Interviewer: The target is a cyclic nucleotide-binding domain-containing protein from a Deltaproteobacteria bacterium.

Target sequence: MTSLEQFLKTVRIFENLTEEELSHLVPLFEVRNAKTKERVIDEGDFSDLFYVIRSGHFNVTKGAKDTFITVLGAKEYFGEASLFHQVKRTAHVTANEDGQLLILHRDQFQQYLLTYPMAANRILFQMLKEVFLRLEETSNDLLLARGSFSHAETAIHRLLR

Starting minibinder: SRERQRELEEFARDQLALIEEAVPKVKRVGSREQRELLARVVAMIERNLARVAAETGNPTVRRIVRSIRRIRRRDLAR

Designer: All structures and binding effects here are computed predictions, not experimental measurements.

Interviewer: The binder's E33, in helix 2, has no steady contact with the target. What does E33F do?

Designer: Computed binding is about the same, so the parent stays. The phenylalanine reaches the target's A81, V87 and E153, but those contacts bring no evident benefit.

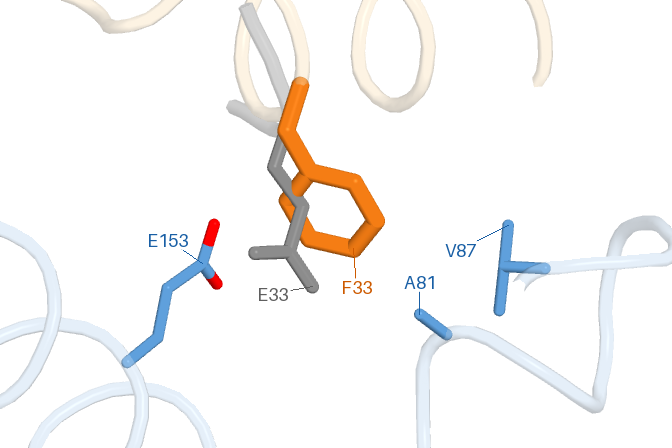
E33F near target A81, V87 and E153, with the old binder laid onto the new pose, the old side chain gray, the new one orange and target residues blue. Each close-up shows one of several predicted models, with close polar atoms joined by dashes; a bond that most other predictions lack is treated as absent in the text.

Interviewer: In helix 1, D14 grazes target F125, while Q15 touches it and hydrogen-bonds to target N121. What about D14R with Q15L?

Designer: Predicted affinity increases, and this mutant becomes the parent. The pose shifts: R14 meets target L160 and R161, hydrogen-bonding to the L160 backbone, and L15 rests on F125. New nonpolar contacts with target L128 and F132 may help offset the lost N121 bonds, though neither substitution can be credited alone.

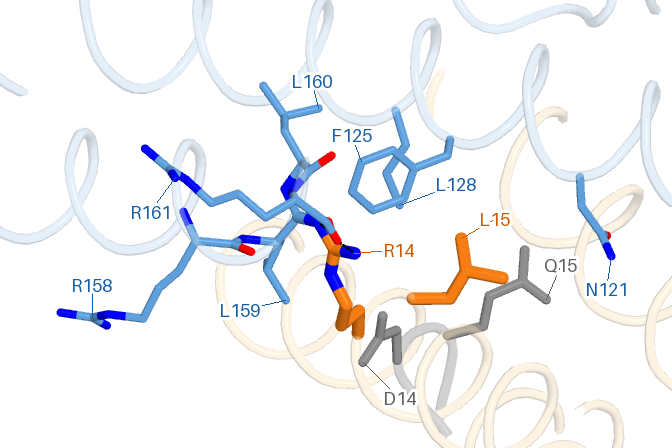
Q15L and D14R, with target residues including N121, F125, L160 and R161.

Interviewer: In helix 2, E33 now brushes target T90, and N48 hydrogen-bonds to target N121. How do E33M and N48L fare?

Designer: The mutant is predicted to bind far more weakly and is dropped. Its pose is too uncertain to read contacts from. Leucine's side chain cannot replace the hydrogen bond, a plausible cause, but E33M may contribute.

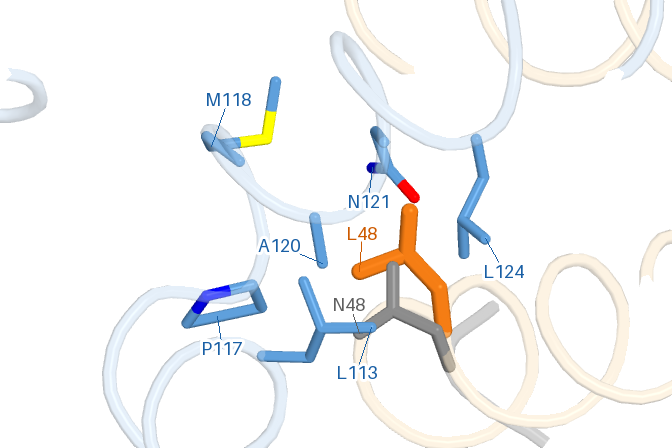
N48L, with the mutant laid onto the earlier pose near target P117, N121 and L124.

Interviewer: On the same helix, L38 touches target V131, and I45 lies against target L124 and L128. What happens with L38A and I45M?

Designer: Computed binding goes up sharply, and both carry forward. A38 only skims L128, while M45 spreads across target N121, L124, F125 and L128 and makes a backbone hydrogen bond to N121. Flexible methionine may fit this largely hydrophobic patch better, with the smaller alanine perhaps letting the helix settle.

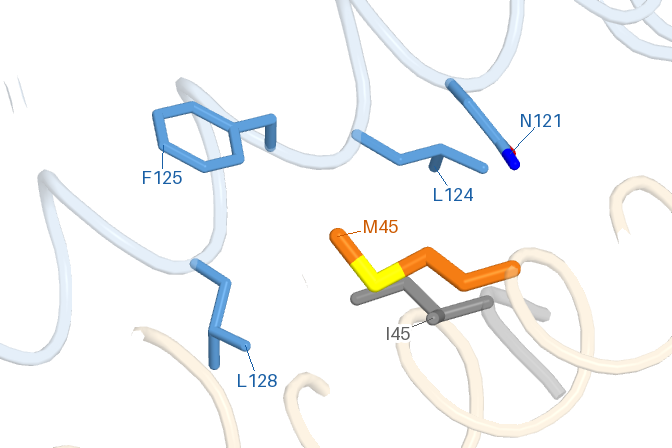
I45M among target N121, L124, F125 and L128.

Interviewer: K25, in helix 1, lies along target F132 and L135, forming a salt bridge with E136 and a hydrogen bond to S139. The binder's M44, in helix 2, meets target F84, L113 and L124. What about K25I with M44Q?

Designer: Predicted affinity decreases steeply, so the parent stands. I25 touches target A152 in place of lysine's partners. Q44 keeps methionine's neighbors but puts a polar amide among hydrophobic side chains. Either change could be costly.

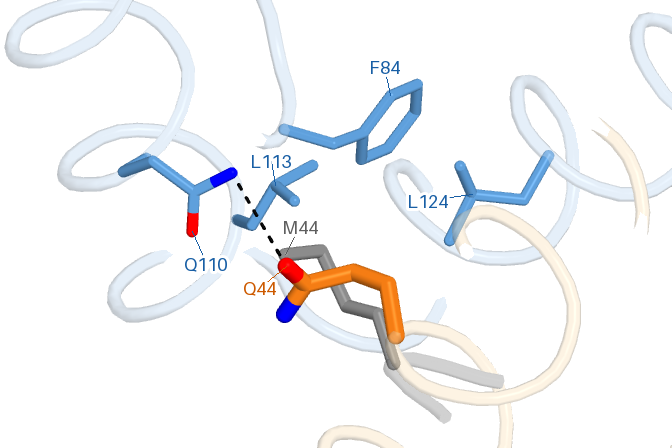
M44Q beside target F84, Q110, L113 and L124.

Interviewer: The binder's L15 now sits against target N121 and F125. What does L15H do?

Designer: It is predicted to bind more tightly and becomes the parent. Histidine keeps both contacts and adds a hydrogen bond to the N121 backbone, like the one the original glutamine makes. Its ring probably suits a spot that offers both an aromatic neighbor and a polar partner.

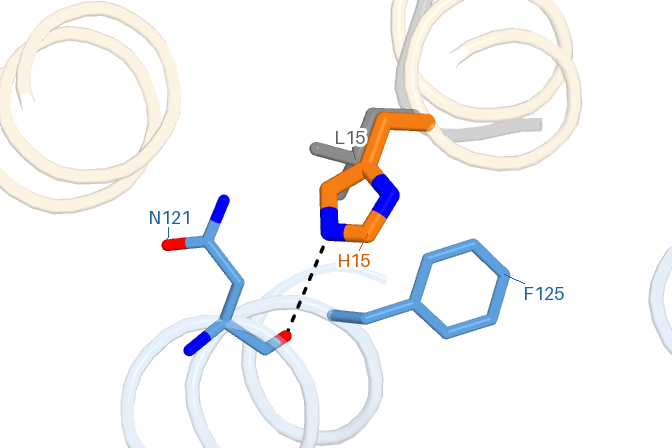
L15H with target N121 and F125.

Interviewer: In helix 1, F11 contacts target M118, N121 and R122, and A22 contacts target L128 and F132. How does F11L with A22E compare?

Designer: Computed binding goes down, and the pair is set aside. L11 loses R122, E22 loses L128, and the binder's K25 gives up its salt bridge. A carboxylate beside hydrophobic residues looks unfavorable, but this mutant cannot separate the substitutions.

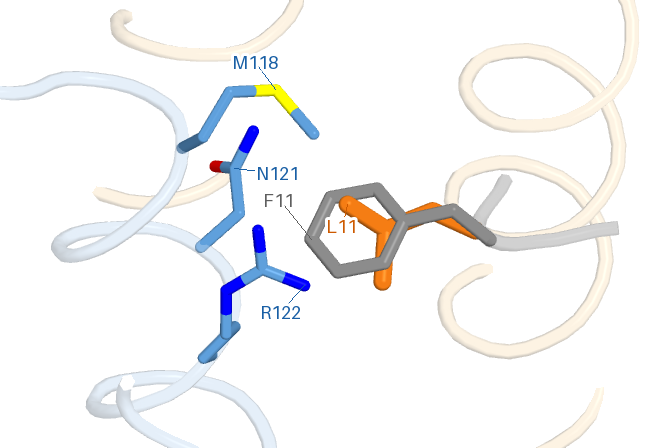
F11L beside target M118, N121 and R122.

Interviewer: And F11L with R40D? R40, in helix 2, leans on target F84 and H85 and hydrogen-bonds to the latter.

Designer: This combination is predicted to bind better and is the new parent. L11 again touches target M118 and N121, and D40 retains the F84 contact and a hydrogen bond to H85. Nearby, the binder's L37 gains target E80 and V131. Since both mutants share F11L, the difference probably comes from its partners, leaving leucine's own effect unknown.

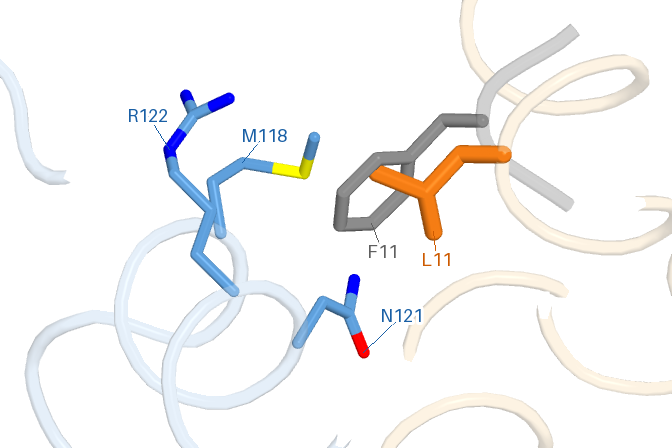
F11L in this pairing, with target M118, N121 and R122.

Interviewer: L37 now touches target E80, F84 and V131. Farther along helix 2, R51 rests on target L114 and hydrogen-bonds to its backbone. What follows from L37R and R51V?

Designer: Predicted affinity decreases, and neither is kept. R37 forms a salt bridge with E80 but leaves F84, while V51 makes no lasting contact. The new charge pair apparently cannot repay those losses.

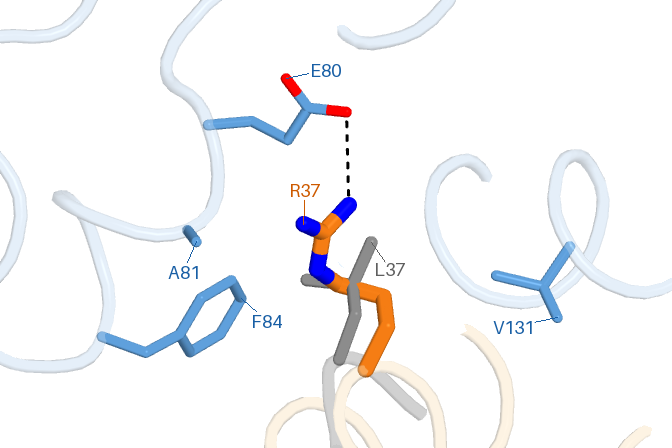
L37R near target E80, A81, F84 and V131.

Interviewer: Suppose that same leucine changes through L37V, together with Q34L? Q34, a turn earlier, touches target L135.

Designer: The mutant is predicted to bind far worse, so the parent remains. L34 keeps L135 and adds target R134. V37 holds target V131 but trades E80 and F84 for A81. Valine's shorter reach and lower helix propensity may matter, though the contacts do not fully explain so large a drop.

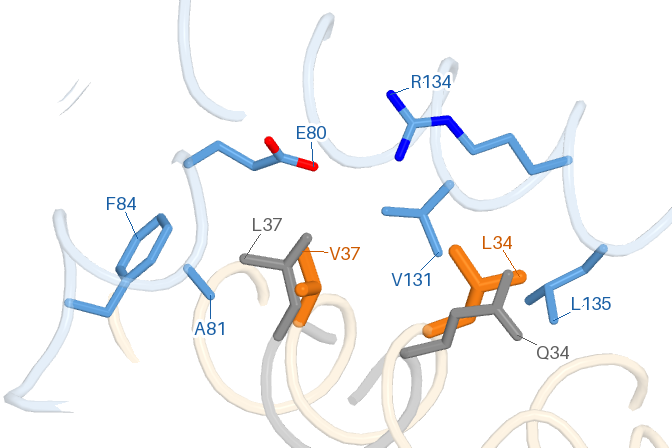
L37V and Q34L, with target residues including E80, F84, V131, R134 and L135.

Interviewer: E21, in helix 1, contacts target F132, and the binder's loop residue G30 just reaches target L135. What about E21D and G30F?

Designer: Computed binding goes down a long way, and both are discarded. Neither new residue holds a steady contact, and the binder's K25 slips off F132 and L135. Aspartate may be too short, or the loop may need glycine's backbone freedom.

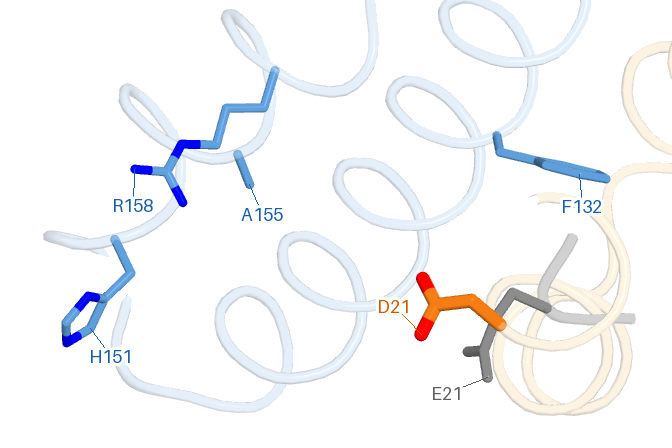
E21D with target F132, H151, A155 and R158.

Interviewer: The binder's R14 currently rests against target F125. What does R14E do?

Designer: Predicted affinity is essentially unchanged, and the parent keeps arginine. Glutamate hardly reaches F125, which suggests that neither this contact nor the positive charge matters much in this parent.

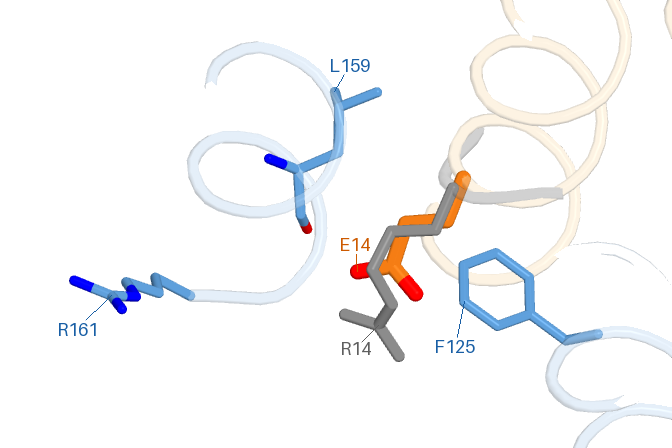
R14E near target F125, L159 and R161.

Interviewer: What about R14Y with H15W? Both old residues touch target F125, and H15 hydrogen-bonds to the backbone of target N121.

Designer: That mutant is predicted to bind more weakly and is not adopted. Both new rings contact F125, and W15 also touches target M118 and N121, but histidine's hydrogen bond is gone. That loss would fit the L15H result, although added bulk at either position could also hurt.

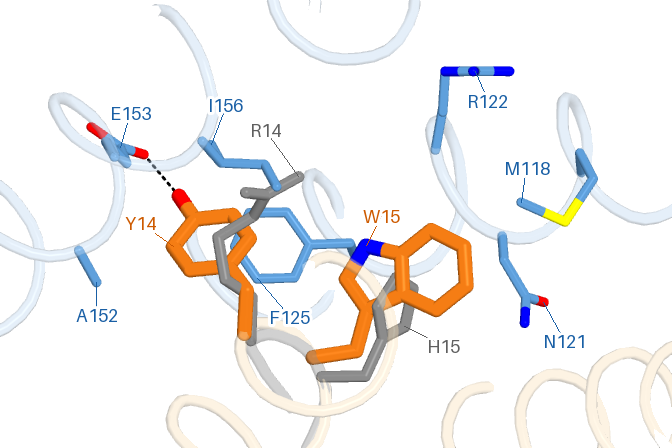
H15W and R14Y, with the old binder laid onto the new pose near target M118, N121, R122 and F125.

Interviewer: The binder's K25 still engages target F132, L135, E136 and S139, and its L37 meets target E80, F84 and V131. How do K25T and L37M turn out?

Designer: Computed binding goes down, leaving the parent in place. M37 preserves leucine's contacts. T25 keeps F132 and L135 but lacks the salt bridge and hydrogen bond, making the missing lysine the likelier cause.

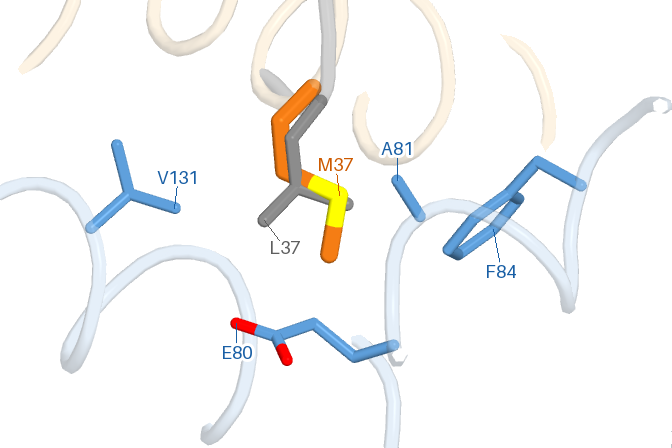
L37M beside target E80, A81, F84 and V131.

Interviewer: In helix 1, L8 touches target M118, and L18 nestles against target F125, L128 and K129. What happens with L8R and L18V?

Designer: The pair is predicted to bind worse, so both leucines stay. R8 finds no stable partner, and V18 reaches only F125. Reduced hydrophobic contact at either site could account for it.

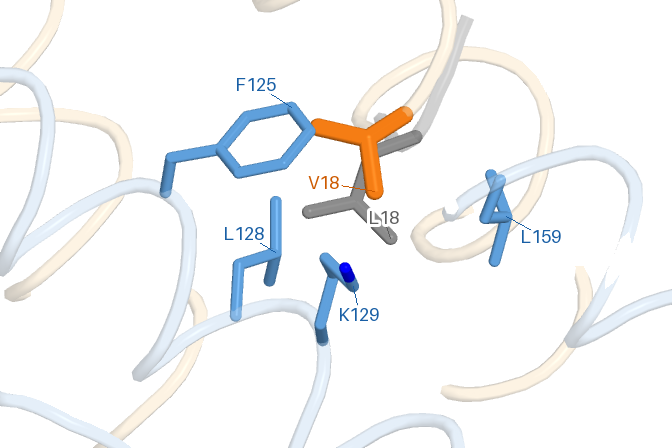
L18V with target F125, L128, K129 and L159.

Interviewer: And L18A, at that same leucine, with A17E? The binder's A17 has no consistent target contact.

Designer: Predicted affinity decreases, and the parent is retained. E17 also stays clear of the target, while A18 keeps only target F125. Together with the valine mutant, this suggests position 18 needs leucine's reach to target L128 and K129, though neither mutant isolates it.

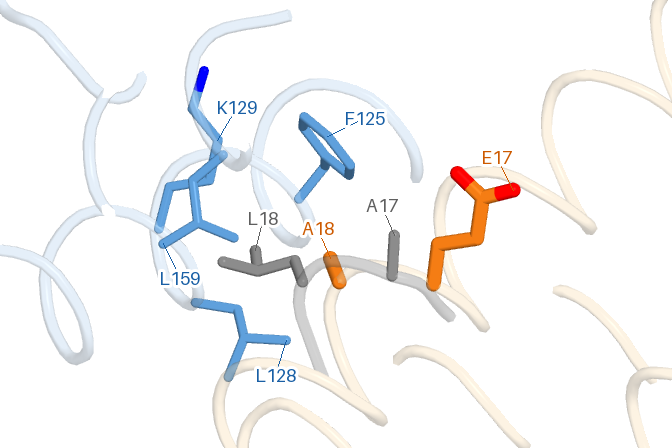
L18A and A17E near target F125, L128, K129 and L159.

Interviewer: Which design comes out best overall?

Designer: The one carrying F11L, D14R, Q15H, L38A, R40D and I45M. It is predicted to bind far more tightly than the starting design, with a confidently modelled interface.

Final sequence: SRERQRELEELARRHLALIEEAVPKVKRVGSREQRELAADVVAMMERNLARVAAETGNPTVRRIVRSIRRIRRRDLAR

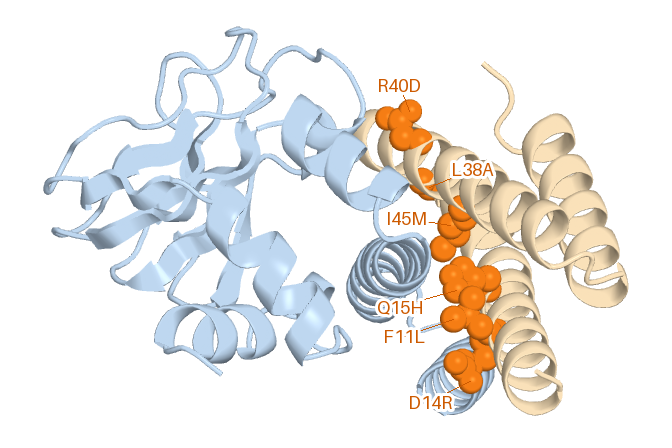
The final complex, with the target pale blue, the binder pale orange and side chains that differ from the start as orange spheres.

Interviewer: So what does this target want from a binder?

Designer: The predictions favor two helices covering the target's hydrophobic F84, L124, F125, L128, V131 and F132. On the binder, that means leucine at 18 and 37, valine at 41, methionine at 44 and 45, and small residues at 22 and 38.

They also favor specific polar partners around that surface: H15 and N48 for target N121, K25 for target E136 and S139, D40 for target H85, and R51 for the backbone of target L114. Most of these preferences are inferred from contacts and paired substitutions, with histidine over leucine at 15 the only isolated gain. Binder position 14 tolerates either charge, and 33 accepts glutamate or phenylalanine.

The predictions argue against shortening the contacting leucines, putting polar groups at 22 or 44, and shortening E21 while replacing the loop glycine. They also disfavor the mutants that give up the polar bonds of H15, K25, N48 or R51, even when new contacts appear elsewhere.